# Nanobody edits against an enoyl-CoA hydratase/isomerase family protein

Target, an enoyl-CoA hydratase/isomerase family protein: MTAKRVLSEHRTLPSGRLVADILLHAATRCNSLEPQILGELQTAFADALSAKAAFVTLTGDGRHFSTGGDVEAFHEAGDRYGYAERLVGQLQAIVGGMLASNAIIVAAAQGATTGGSAGLLFAADLVIMSEDAFLQPYYAEVGFAPDGGWCALLPERIGAGRALAVQLENRRIPARDALAFGIANRIVPADQLQSALAETVERLDADHVVDAMIAAKRLVWDEGRLDQIANRLAAEHAAFCAEIVKPGTERGMARFLSAL

Starting nanobody (numbered sequentially): QVQLVESGGGLVQAGGSLRLSCAASGLTFSYYDFGWFRQAPGKEREFVAAIFLDGFTYYADSVKGRFTISRDNSKNTQYLQMNSLKPEDTAVYYCAAARLFNIVDPERYRYWGQGTQVTVSS

The predicted pose of the binder on its target:
Amino acid sequence: MTAKRVLSEHRTLPSGRLVADILLHAATRCNSLEPQILGELQTAFADALSAKAAFVTLTGDGRHFSTGGDVEAFHEAGDRYGYAERLVGQLQAIVGGMLASNAIIVAAAQGATTGGSAGLLFAADLVIMSEDAFLQPYYAEVGFAPDGGWCALLPERIGAGRALAVQLENRRIPARDALAFGIANRIVPADQLQSALAETVERLDADHVVDAMIAAKRLVWDEGRLDQIANRLAAEHAAFCAEIVKPGTERGMARFLSAL
Amino acid sequence: QVQLVESGGGLVQAGGSLRLSCAASGLTFSYYDFGWFRQAPGKEREFVAAIFLDGFTYYADSVKGRFTISRDNSKNTQYLQMNSLKPEDTAVYYCAAARLFNIVDPERYRYWGQGTQVTVSS
Repeated sequence: MTAKRVLSEHRTLPSGRLVADILLHAATRCNSLEPQILGELQTAFADALSAKAAFVTLTGDGRHFSTGGDVEAFHEAGDRYGYAERLVGQLQAIVGGMLASNAIIVAAAQGATTGGSAGLLFAADLVIMSEDAFLQPYYAEVGFAPDGGWCALLPERIGAGRALAVQLENRRIPARDALAFGIANRIVPADQLQSALAETVERLDADHVVDAMIAAKRLVWDEGRLDQIANRLAAEHAAFCAEIVKPGTERGMARFLSAL
Repeated sequence: QVQLVESGGGLVQAGGSLRLSCAASGLTFSYYDFGWFRQAPGKEREFVAAIFLDGFTYYADSVKGRFTISRDNSKNTQYLQMNSLKPEDTAVYYCAAARLFNIVDPERYRYWGQGTQVTVSS
């Protein structure tokens, strides 16, 4: 078990400023969230911030950005509570850290971004989606409480009523709607996703003052709002762990897995 | 009312070991990330190690393999085990706490201890 599931490269822009390019690199598993990929992602972000990166890019290889937690892994875990506590704890730490960071984070997503993986887009500062991309929660179908920021972050962007309806209906949010709702900032054809990402970072660095952009991020995510978000992320974590051990959730997982 | 209190500093010969403790009160310990920073005379405060609420640890390159950060939520205490100490490890060591986290940036840590002196003689 030594193959990396996250790749990270640092590069220098013409300005001399550093970019950390972070890639979810488990396409054969649809970049699903599990302890190794989340641990490597935590390390990649920590390395980027330690190196004083001005920009961080986040992408995923293969057909899908990331399909969220592996339902089979939860179902088969000997200690479901302990597994959920660990995995959701890793995810919520990454999501919170992205909001609190002093770097501009630009994510690019293709295909599916489902379950807790959507938190990586909710916490990014700018999001580019390919035309085929979509978000979908799946929690109500499986019997999980939401994590990743579907309840902690998404209401900030789209309002509490719409965010709740998305959960209750297991609503697919295609790229067009994500743009209209302000979840995504740009939509491009799938074959232009990587070039659009690179151009966005280069244009921001060339055309704007990076320190002013970071100052704006700090004002938007001020200490009071970050404290509220931290409380909400903790509430999601606790709810997920409480639900994962219930009989109804066991039946939901079993039904979901049998239909695969 | 949040208090972080470091202990365990002192004088040690090069190659020796020390264990620093940071006892926290006035916060829900299990919901916080913790870090250690150090400041030598005439230098800027520098990152040493961090431990996330989920148990993830991260270390400055200068201390990897020699220092180990840990936490005991039942005792509301985090620890820094420092092995194979070198004279350049001499500094005041500060523990710090944050709810949401930028590991290496001291400005993102909201609460700080008073510091404890570590002196490594050759």

All structures and binding effects were predicted by computation, and none was measured experimentally.

## CDR3 residues 101 to 104

The first mutant combined two binder edits, Phe101 to Asp and Val104 to Arg. Phe101 had grazed target Gly97 and Ala100, while Val104 had rested against target Leu49 and Ser50. The pair was predicted to make the binder far looser than the starting design, which remained the current lead. No reliable bound arrangement emerged. Charges may have suited this largely nonpolar patch poorly, but neither edit could be blamed alone.

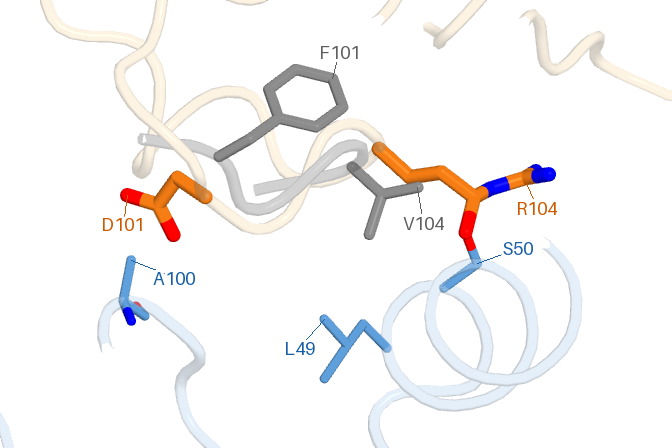
Phe101 to Asp and Val104 to Arg, with old side chains in gray, new ones in orange, and target Leu49, Ser50 and Ala100 in blue. Here and below, any dashes link polar atoms that lie close in one sampled model; some don't hold up in repeat predictions, and the text doesn't count them.

Ile103 to Pro replaced a side chain that lay against target Ala46. The computed reading was a probable gain in affinity, and this mutant became the current lead. Proline only brushed Ala46, so contacts did not explain the gain. Its ring may have stiffened CDR3 in a favorable shape.

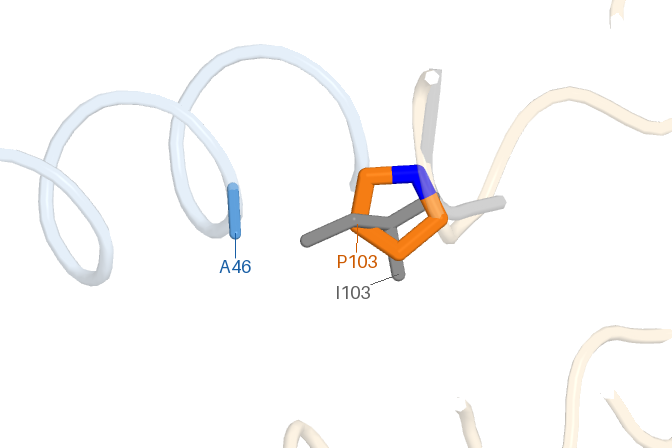
Ile103 to Pro beside target Ala46.

Binder Asn102 to Asp altered a residue in contact with target Leu49. Against the target, the edit made for a worse predicted binder and was dropped. Aspartate still met Leu49, suggesting a cost for placing an uncompensated charge beside a hydrophobic side chain.

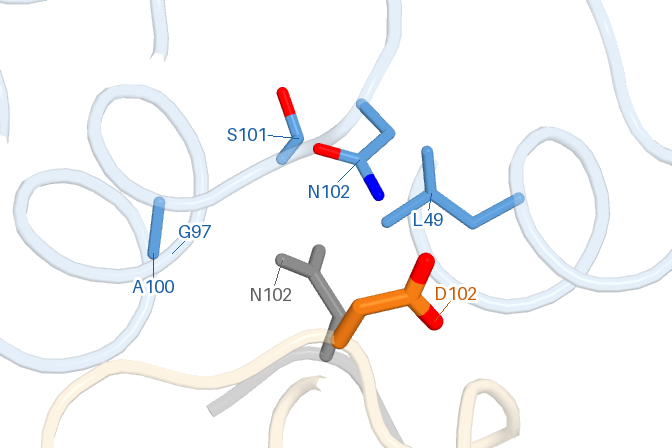
Binder Asn102 to Asp with target Leu49, Ala100, Ser101 and Asn102.

## CDR2 aromatics and CDR3 side chains

Phe56 to Ile removed a CDR2 ring that lay across target Gln42 and Thr43. In the model, this left the binder far looser than the current lead, and it was rejected. The complex could not be placed with confidence. A shorter, branched side chain probably could not replace the flat ring against the target helix.

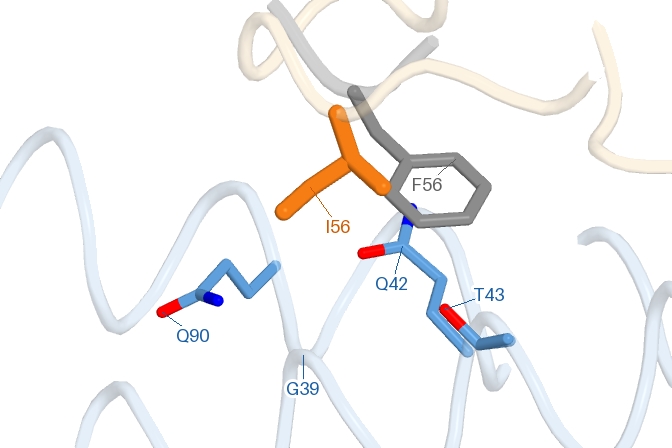
Phe56 to Ile with target Gly39, Gln42, Thr43 and Gln90.

Arg110 to Asn changed a CDR3 residue that formed salt bridges with target Glu223 and Asp227. The prediction pointed to a loss in affinity, so arginine stayed. Asparagine hydrogen-bonded to Glu223, and binder Arg99 took up a salt bridge with Asp227. Neither apparently made up for the positive charge removed from this acidic patch.

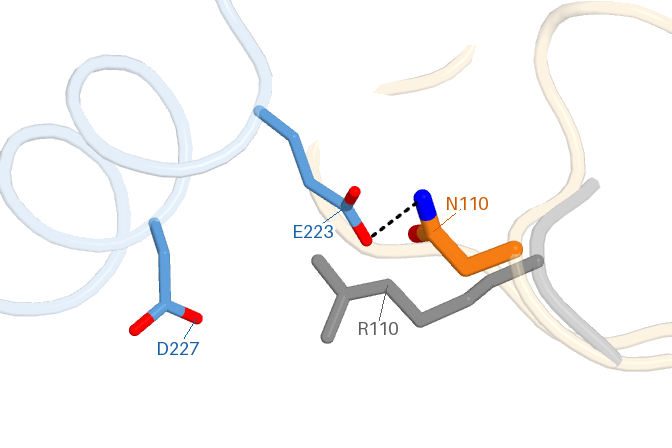
Arg110 to Asn with target Glu223 and Asp227.

Phe101 to Tyr was paired with Arg110 to Tyr. Phe101 had lightly touched target Gly97, and Arg110 had bridged to target Glu223 and Asp227. Together the edits made for a worse modelled binder, and neither was kept. Tyr101 contacted target Ala93 and Gly97, and Tyr110 leaned on Glu223. Binder Pro103 settled against target Ala46, while binder Asn102 left target Leu49. The lost salt bridges may have outweighed the added packing, although the edits were not separated.

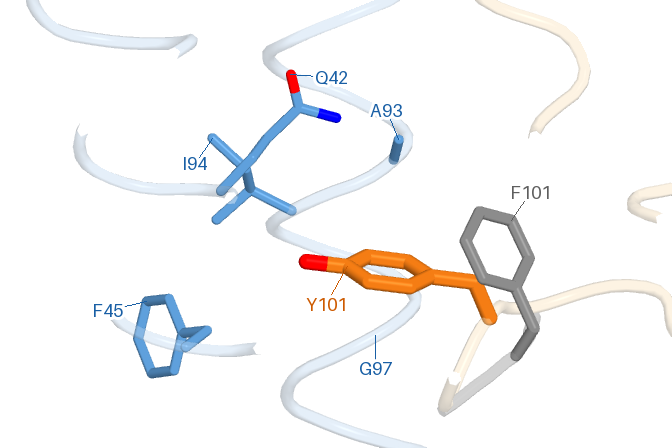
Phe101 to Tyr with target Phe45, Ala93, Ile94 and Gly97.

Binder Asn102 to Leu replaced the amide next to target Leu49. The binder was predicted to be neither tighter nor looser, and the current lead stood. Leucine lay against target Gly97 instead, perhaps trading one modest contact for another of similar value.

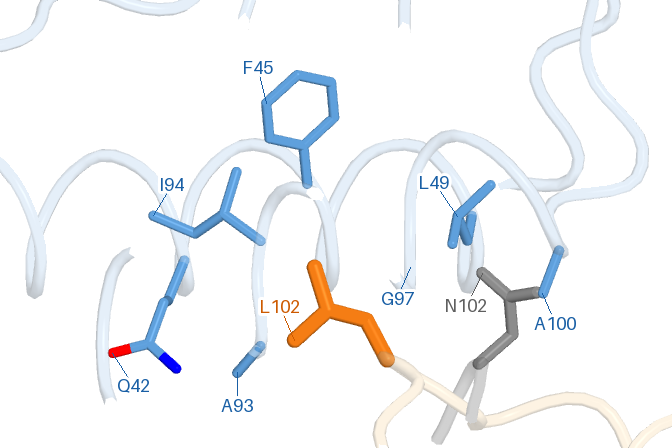
Binder Asn102 to Leu with target Phe45, Leu49, Ala93 and Gly97.

Tyr58 to Thr shortened a CDR2 residue that covered target Ala46, Asp47 and Ser50 and hydrogen-bonded to Asp47. The calculation indicated a large loss in affinity, and tyrosine was retained. No dependable complex was obtained. Threonine offered a hydroxyl too, but presumably lacked the reach and surface of the ring.

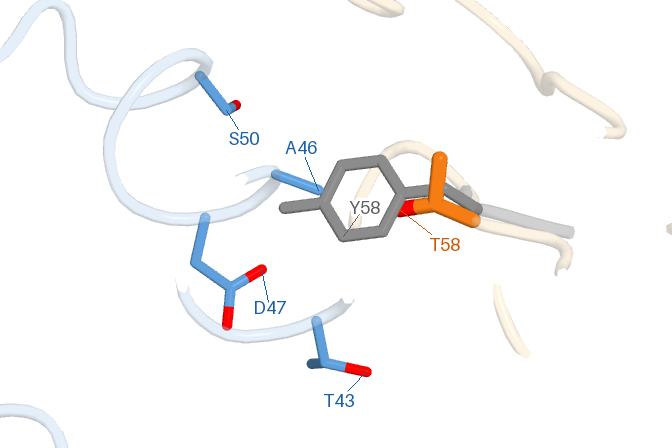
Tyr58 to Thr with target Thr43, Ala46, Asp47 and Ser50.

Phe56 to Leu exchanged the ring on target Gln42 and Thr43 for an aliphatic side chain. Against the target, it made for a far worse predicted binder and was discarded. Leucine kept only the Gln42 contact, and binder Asp54 no longer met target Gly89. As with isoleucine, hydrophobicity without the ring's shape seemed insufficient.

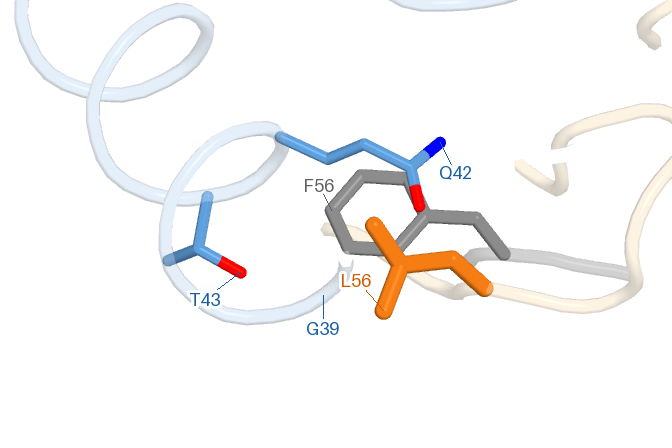
Phe56 to Leu with target Gly39, Gln42 and Thr43.

Arg108 to Asp reversed a CDR3 charge. The arginine had hydrogen-bonded to the backbone of target Ala100 and formed a salt bridge with target Glu223, while lying near the like-charged target Arg218. The edit was expected to loosen binding relative to the current lead and was not adopted. Aspartate merely grazed target Asn102, although binder Pro103 gained packing against target Ala46. Arginine's polar bonds were probably worth more than any relief from repulsion.

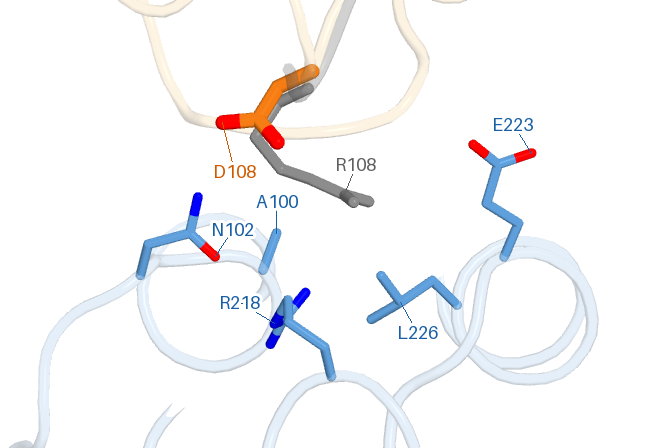
Arg108 to Asp with target Ala100, Asn102, Arg218 and Glu223.

The next mutant combined binder Phe101 to Ile with Asn102 to Asp. The old residues had skimmed target Gly97 and rested on target Leu49, respectively. The computed reading was a probable gain in affinity, and both edits joined Pro103 in the current lead. Ile101 lightly touched target Gly97 and Ala100. Asp102 contacted target Leu49 and Ser101 and hydrogen-bonded to the backbone of target Asn102, while binder Arg110 added packing against target Glu223. Since Asp102 alone had been unfavorable, a smaller neighbor may have let it reach a bonding partner. Ile101 was not tested alone.

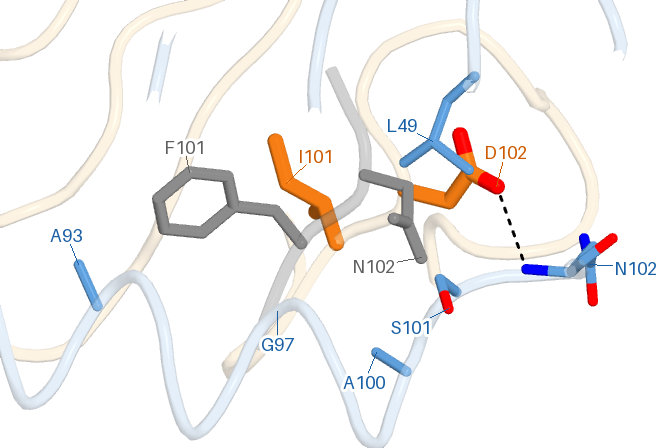
Binder Phe101 to Ile and Asn102 to Asp with target Leu49, Gly97, Ala100, Ser101 and Asn102.

Phe56 to Leu was tried in this new background, where the ring touched target Gln42, Thr43 and Ala46. It again made for a far worse modelled binder and was rejected. No trustworthy binding geometry was found, suggesting that the CDR3 edits had not eased the dependence on this ring.

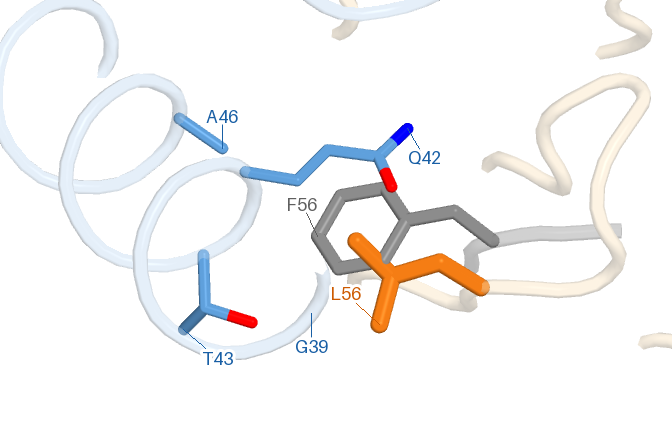
Phe56 to Leu with target Gly39, Gln42, Thr43 and Ala46.

## Aspartates in CDR1 and CDR2

Asp33 to Asn neutralized a CDR1 residue with no persistent target contact. The edit was predicted to make the binder far tighter than the current lead and was carried forward. Asn33 also lacked a stable contact, but binder Arg108 gained a hydrogen bond to the backbone of target Trp221. Direct contacts did not explain so large an effect. Removing the charge may have altered the conformation or electrostatics of CDR3.

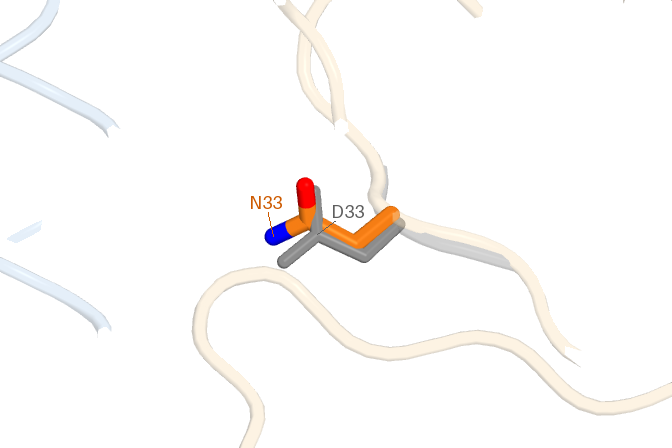
Asp33 to Asn, with no target residue near enough to be drawn.

Asp54 to Pro replaced a CDR2 residue that hydrogen-bonded to target Gln42 and sat against target Gly89 and Gln90. The prediction was a probable loss in affinity, so aspartate stayed. Proline contacted target Arg86, Gly89 and Gln90 without the hydrogen bond. Binder Phe52 gained contact with target Ala93, but binder Phe56 lost target Ala46. The rigid, nonpolar residue may have distorted the loop.

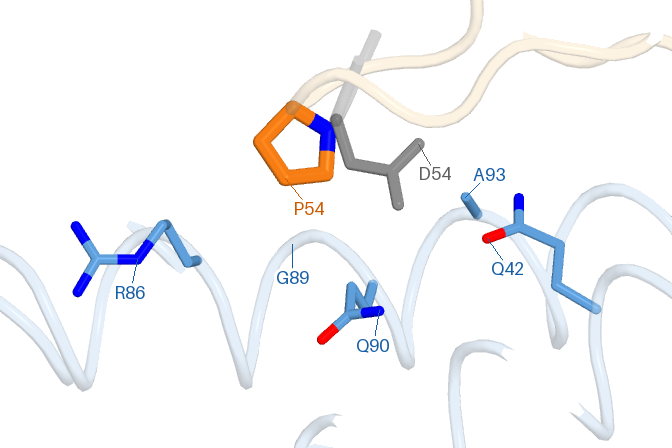
Asp54 to Pro with target Gln42, Arg86, Gly89 and Gln90.

## Contacts around target Gly96 and Gly89

Leu100 to Thr altered a CDR3 residue nestled among target Gly96, Leu226 and Ala230. Against the target, this made for a worse computed binder and was dropped. Threonine reached only Gly96, and binder Arg108 lost its bond to target Trp221. The smaller, polar side chain probably left this hydrophobic site underfilled.

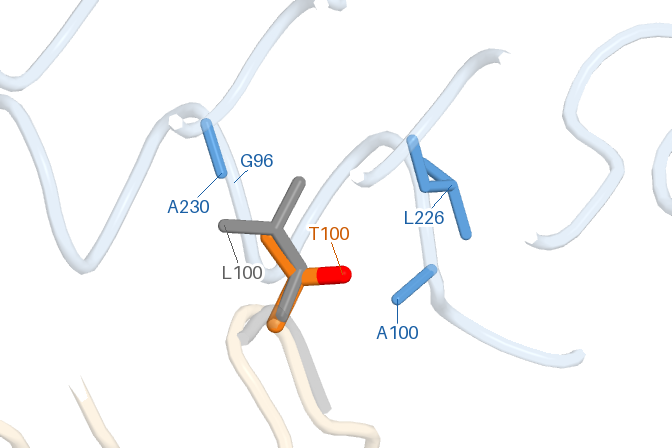
Leu100 to Thr with target Gly96, Ala100, Leu226 and Ala230.

Leu100 to Trp enlarged the same residue facing target Gly96, Leu226 and Ala230. The modelled binder was looser than the current lead, and leucine was kept. Tryptophan preserved those contacts and added target Gln92, Ala100 and Leu233. However, binder Asp102 lost its hold on target Ser101 and Asn102, and binder Val104 left target Leu49. The bulky ring may have pushed the rest of the loop out of place.

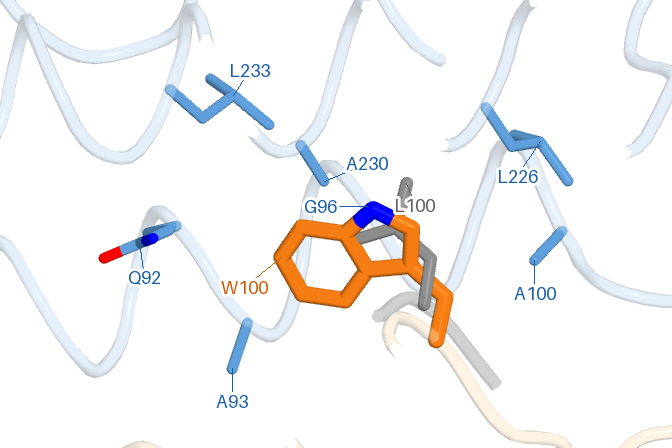
Leu100 to Trp with target Gln92, Gly96, Ala100, Leu226, Ala230 and Leu233.

Asp54 to Asn neutralized the residue that bonded to target Gln42 and lay on target Gly89 and Gln90. The calculation suggested no real difference in affinity, and the current lead was unchanged. Asparagine only brushed those residues and target Ala93. The charge and hydrogen bond thus seemed dispensable, consistent with proline's penalty arising from loop shape.

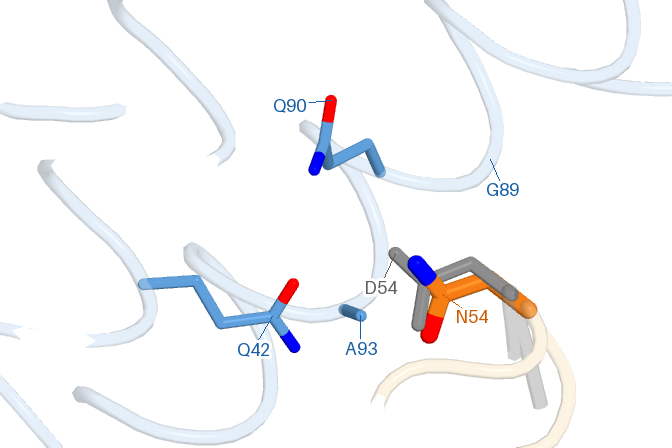
Asp54 to Asn with target Gln42, Gly89, Gln90 and Ala93.

## The whole interface

The best design carried Asp33 to Asn, Phe101 to Ile, Asn102 to Asp and Ile103 to Pro. It was predicted to bind far better than the starting nanobody, with a confidently modelled interface.

Final sequence: QVQLVESGGGLVQAGGSLRLSCAASGLTFSYYNFGWFRQAPGKEREFVAAIFLDGFTYYADSVKGRFTISRDNSKNTQYLQMNSLKPEDTAVYYCAAARLIDPVDPERYRYWGQGTQVTVSS

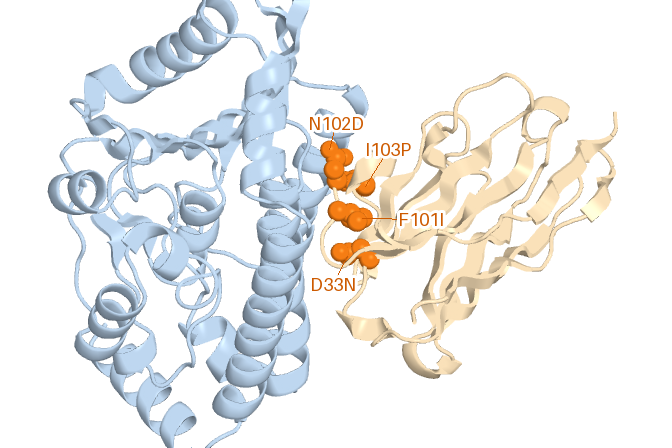
The final complex, with the target in pale blue, the binder in pale orange and side chains differing from the start as orange spheres.

The predictions favored aromatic rings at binder positions 56 and 58, laid along the target helix from Gln42 to Ser50, and a medium-sized hydrophobic residue at 100, facing target Gly96, Leu226 and Ala230. They favored arginine at 108 for bonds to the target backbone and at 110 for the acidic target Glu223 and Asp227. Pro103 and neutral Asn33 helped despite little direct contact, whereas Asp102 was favored only alongside Ile101. Position 54 accepted aspartate or asparagine. Binder Arg99, Val104 and Asp105 also engaged the target but were not tested individually. The predictions argued against replacing the rings at 56 and 58 with smaller side chains, removing the positive charge at 108 or 110, placing proline at 54, charging 101 and 104 together, or making residue 100 either small and polar or very bulky.